The target, an HTH merR-type domain-containing protein: MPSSTWTISELAREFDVTPRTIRFYEDQGIVSPAREGRNRIFGPRDRTRLKLALRGKRLGLQLSEILTLIDMYDGPGDTEVQLRQYLSVLQQHRATLEQQRRDIEDTLQEISLQERQCRELLAQKP

The starting design, a 66-residue minibinder: MSMLEILAEFFEQALERAEKNGDSAESFFELFHIAFIFKNSAAETGGEDSPEAKRFKELFDRFLAQ

The site is mostly helical. Binder helix 2 lays F28, F29 and F32 across a hydrophobic patch that includes target L52, L61 and L69, and also reaches target M72, Y73, Y86 and H93. Helix 3 and the binder's tail meet the edge around target K51 and R55. All structures and outcomes here are computed predictions, untested by experiment.

Each step edits the baseline, the best design so far.

## Step 1: S24L and H33E

With S24L and H33E, the design is predicted to bind much more weakly, so the start remains the baseline. Binder loop residue S24 only grazes target L59, while H33 hydrogen-bonds to and rests against target Y86. A carboxylate may suit that ring poorly, but the variant has no reliable pose and neither edit is isolated.

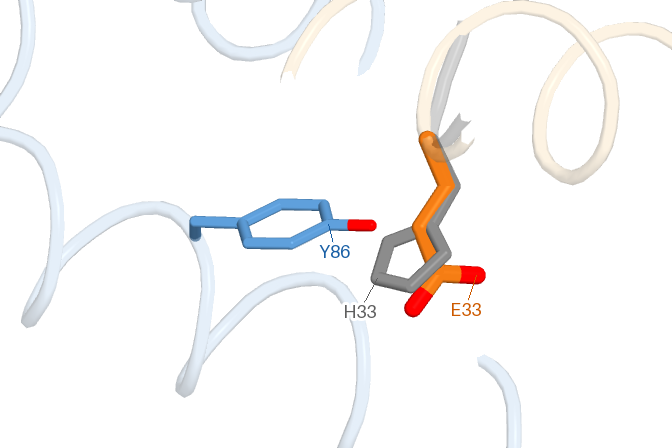
H33E overlaid on the earlier pose beside target Y86, with the old side chain gray, the new one orange and target residues blue. Here and below, any dashes link polar atoms that lie close in one sampled model; the text counts only contacts that most of the models share.

## Step 2: E26L

E26L is computed to be unfavorable and is dropped. Early in helix 2, the glutamate hydrogen-bonds to target H93. Leucine's side chain cannot, which may explain the result, though the variant's placement is uncertain.

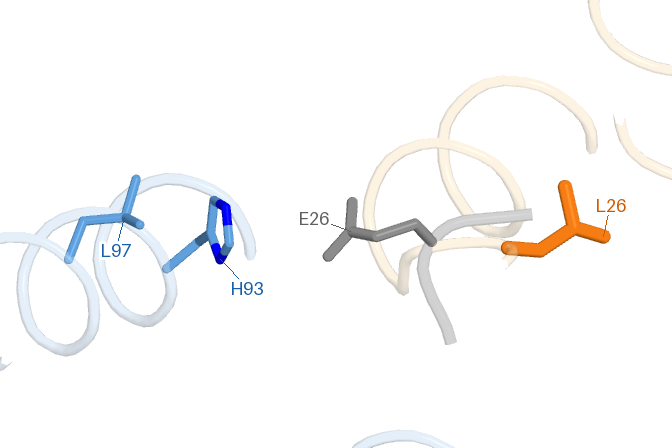
E26L with target H93 and L97.

## Step 3: S24M and A25W

Predicted binding is far weaker with S24M and A25W, and the baseline stays. Both original residues skim target L59, and the alanine also brushes target L61. There may be too little room for larger side chains, but no dependable pose confirms this.

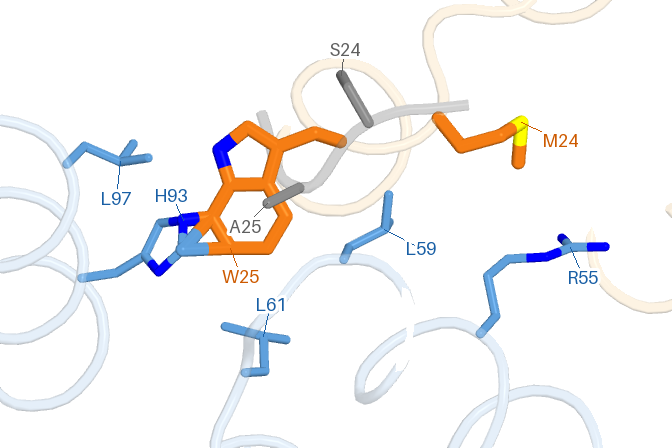
A25W and S24M with target R55, L59, L61, H93 and L97.

## Step 4: F10M and F36A

The variant carrying F10M and F36A is predicted to bind more tightly and becomes the baseline. In helix 1, M10 reaches target Y86, whereas F10 had no steady contact. Binder A36 keeps target M72 but gives up L83, and the hydrogen bond to target Y86 passes from binder H33 to E30. Less bulk may let helix 2 settle differently, though either edit could be responsible.

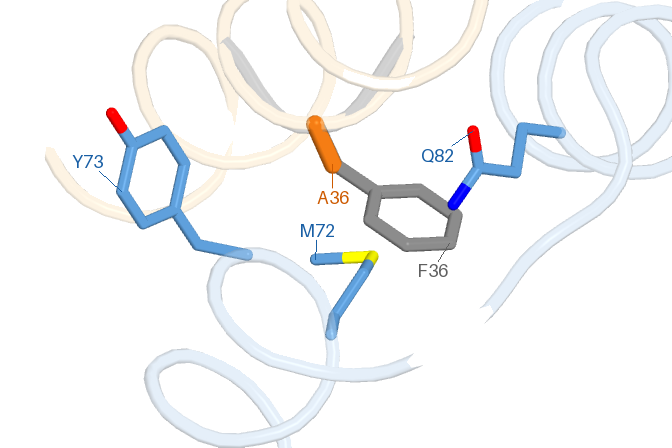
F36A with target M72, Y73 and Q82, the old binder overlaid on the new pose.

## Step 5: A36E and I37W

Together, A36E and I37W are computed to be strongly unfavorable and are discarded. Binder A36 sits against target M72, and binder I37 nestles among target Q82, L83 and Y86. A charge and a bulky ring plausibly disrupt this close fit, although the variant cannot be placed reliably.

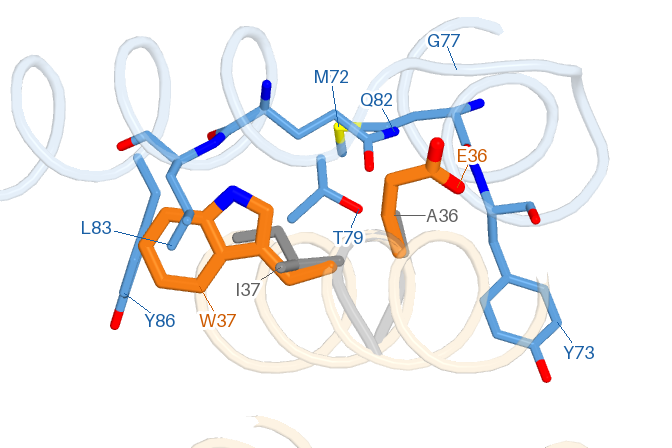
A36E and I37W overlaid on the earlier pose, near target M72, Q82, L83 and Y86.

## Step 6: E44N and F60I

E44N with F60I is predicted to bind much more weakly, leaving the baseline unchanged. Binder E44 hydrogen-bonds to target T79 despite the like charge of nearby D78, and F60 in helix 3 leans on target Y73. Shorter side chains might miss both partners, but there is no trustworthy pose to check.

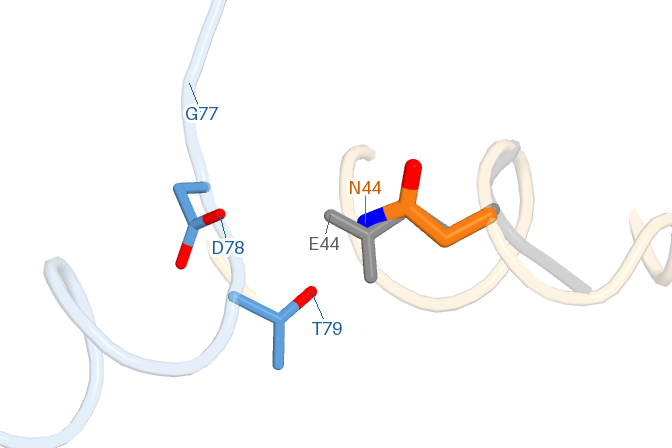
E44N overlaid on the earlier pose, with target G77, D78 and T79.

## Step 7: E26H and Q66W

E26H and Q66W leave predicted binding about the same and are not kept. Histidine preserves the packing and hydrogen bond with target H93, consistent with a polar residue suiting this spot. At the binder's tail, tryptophan still lies against target R55 but loses glutamine's hydrogen bond to it.

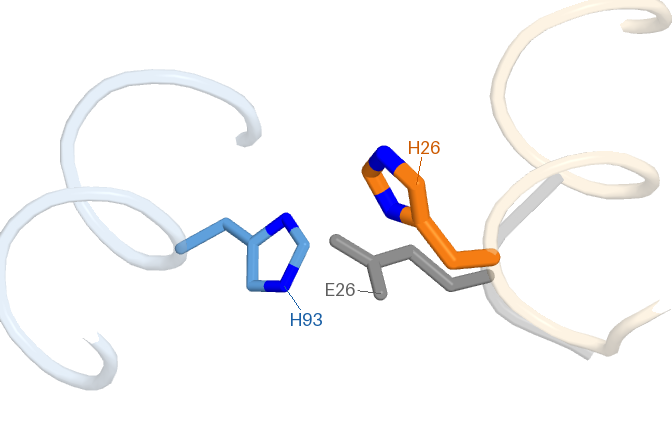
E26H with target H93.

## Step 8: F29I

F29I is predicted to bind much more tightly and joins the baseline. Isoleucine retains target L61 and L69 while shedding the ring's contact with target E65. Binder E30 switches its hydrogen bond from target Y86 to H93, and binder H33 gains target Q85. The smaller, branched side chain probably seats helix 2 better against the leucines.

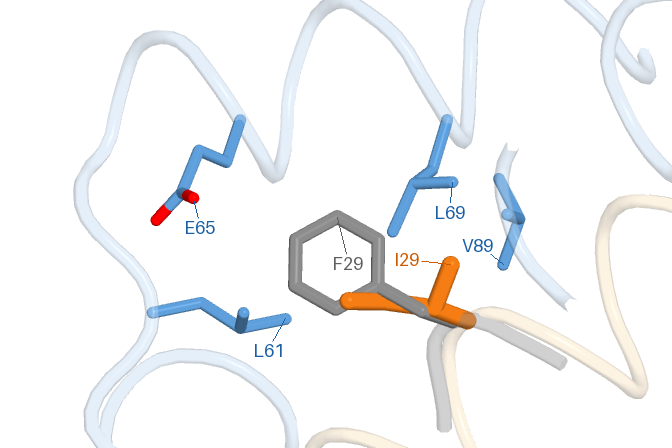
F29I with target L61, E65, L69 and V89.

## Step 9: H33Y and L64N

The computed effect of H33Y and L64N is roughly neutral, so the baseline holds. Tyrosine keeps histidine's partners and adds target L69. In helix 3, asparagine retains the backbone hydrogen bond to target K51 but loses packing against T48 and L52. A gain and a loss may cancel.

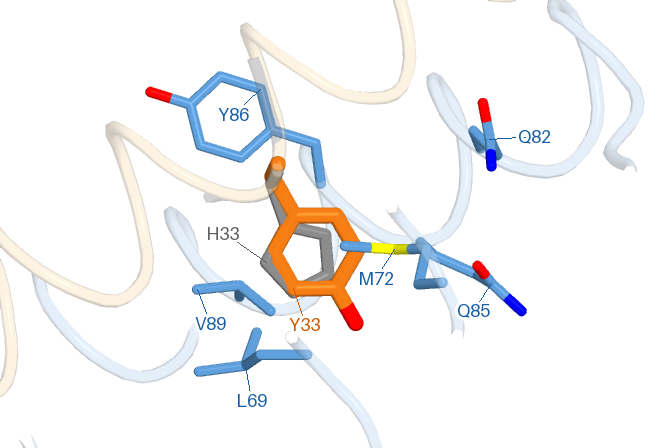
H33Y with target L69, M72, Q85, Y86 and V89.

## Step 10: I37H

On its own, I37H is computed to be strongly unfavorable and is set aside. Isoleucine fits against target Q82, L83 and Y86, while histidine merely brushes Y86. Binder M10 and E30 lose their packing on that tyrosine too. A flat, polar ring seems a poor substitute for an aliphatic side chain here.

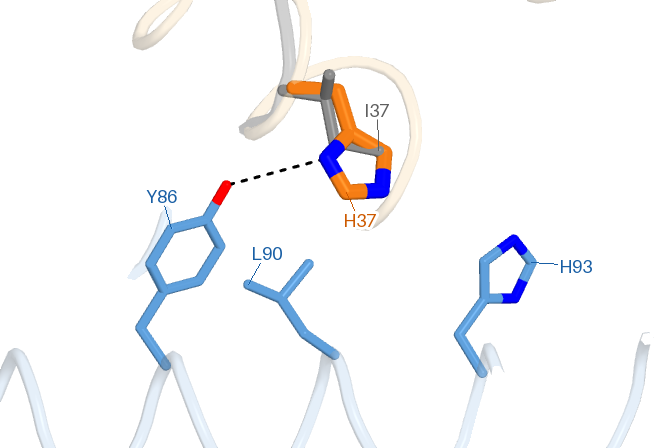
I37H with target Y86, L90 and H93, the old binder overlaid on the new pose.

## Step 11: I37S and K39Y

With I37S and K39Y, the design is predicted to bind more weakly, and neither edit stays. Serine only grazes target Q82, again giving up isoleucine's packing. Binder Y39 still touches target Y73 but lacks lysine's hydrogen bond to its backbone. Step 10 makes position 37 a likely contributor.

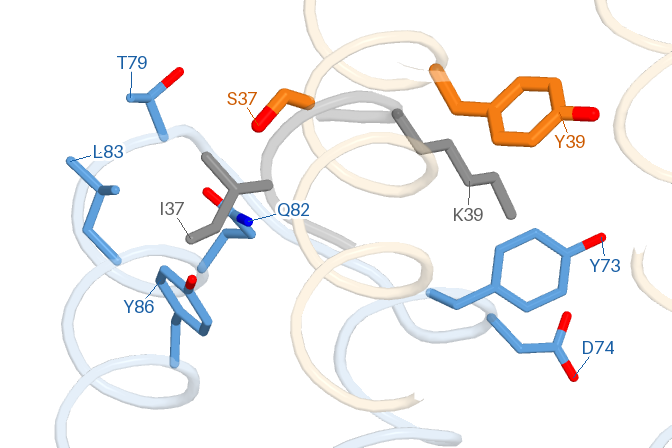
I37S and K39Y with target Y73, Q82, L83 and Y86.

## Step 12: I34A and N40L

The pair I34A and N40L is computed to be unfavorable and is dropped. Binder I34 contacts target Y86, and binder N40 meets the target loop at G77. Neither replacement holds a steady contact. Alanine is probably too short, and leucine may be ill suited to the loop's polar backbone.

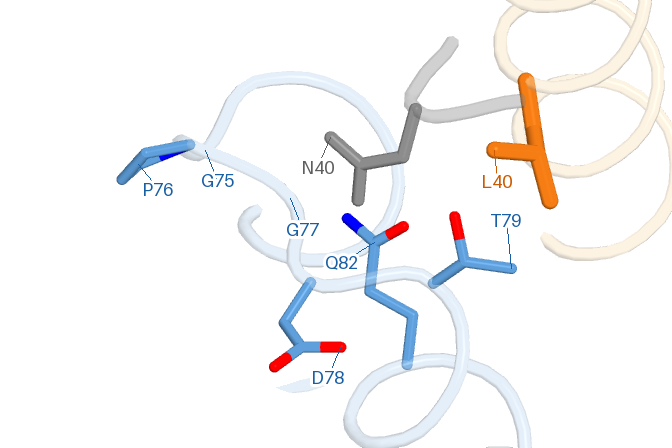
N40L with target G77, D78, T79 and Q82.

## Step 13: K39A and F63Q

Predicted binding weakens with K39A and F63Q, so the baseline stands. Alanine loses the hydrogen bond to target Y73. In helix 3, glutamine keeps a backbone hydrogen bond to target R55 but loses phenylalanine's packing against L52 and R55. Binder F28 also parts from target L52, suggesting a loosened hydrophobic cluster.

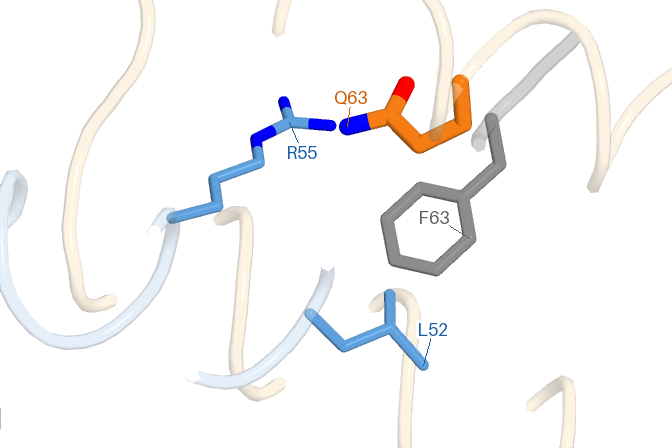
F63Q with target L52 and R55.

## Step 14: E44S and F63R

E44S and F63R are computed to be unfavorable and are not carried forward. Serine forfeits the hydrogen bonds to target T79. Arginine, like glutamine, keeps only the backbone bond to target R55. Lost aromatic packing could explain both steps, though position 63 never changes alone.

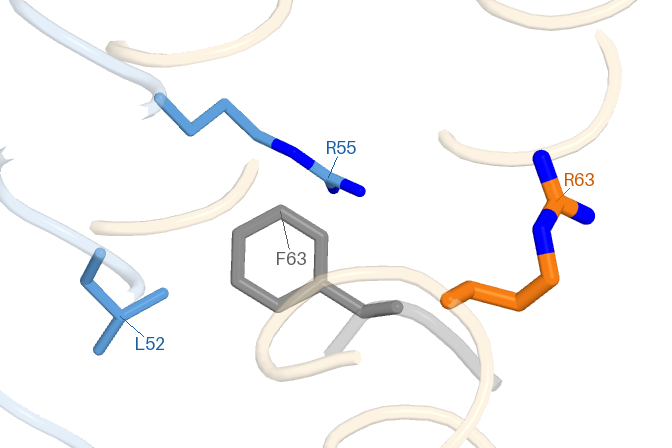
F63R with target L52 and R55.

## Step 15: F32M and A36S

Combining F32M and A36S gives a design predicted to bind more tightly, which becomes the baseline. Methionine holds target L52, L69 and Y73 while releasing I70. Serine stays against target M72 and adds a hydrogen bond to the backbone of Y73, as binder K39 loses its own. Flexible packing, the new hydroxyl or both may help.

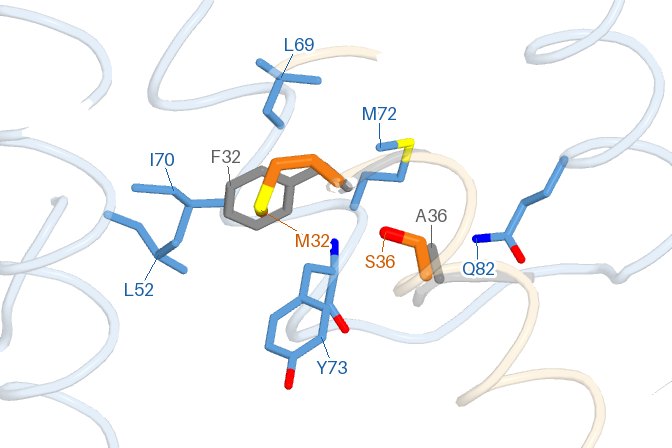
F32M and A36S with target L52, L69, I70, M72 and Y73.

## Step 16: S36G and K39R

S36G and K39R make little difference to predicted binding and are not adopted. Glycine loses serine's hydrogen bond to the target Y73 backbone, but arginine supplies one and also reaches target D74. The two binder positions may be able to share this job.

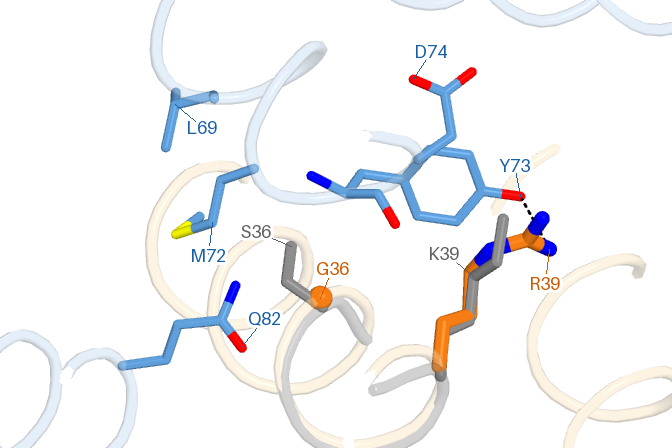
K39R and S36G with target M72, Y73, D74 and Q82.

## What this target wants

The best design comes from step 15. It differs from the start by F10M, F29I, F32M and F36S, and is predicted to bind much more tightly.

Its sequence: MSMLEILAEMFEQALERAEKNGDSAESFIELMHIASIFKNSAAETGGEDSPEAKRFKELFDRFLAQ

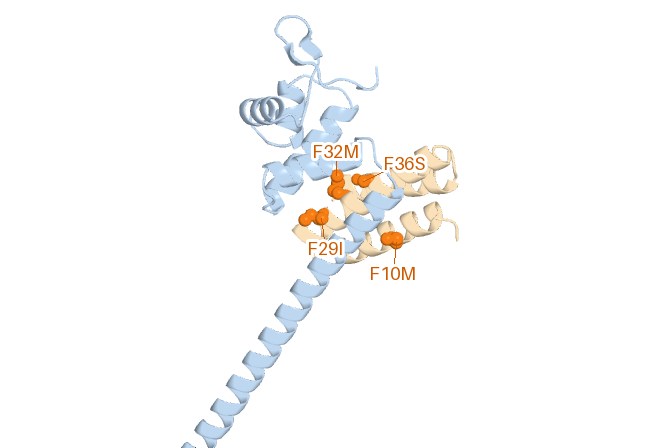
The final complex, with the target pale blue, the binder pale orange and side chains that differ from the start as orange spheres.

The predictions favor a hydrophobic face on helix 2 with carefully sized side chains. Binder F28, I29 and M32 cover the target's leucine patch, while binder M10, H33, I34 and I37 surround target Y86. Single edits give the clearest support to isoleucine at 29 and 37. Paired edits suggest a small residue at 36 and an aromatic one at 63.

Around that core, the models favor polar partners: binder positions 26 and 30 for target H93, 36 or 39 for the backbone of target Y73, and 40 and 44 near target T79. They argue against leucine at binder position 26, phenylalanine at 29 and polar residues at 37, and more tentatively against bulk at 24, 25 and 37 or negative charge at 33 and 36.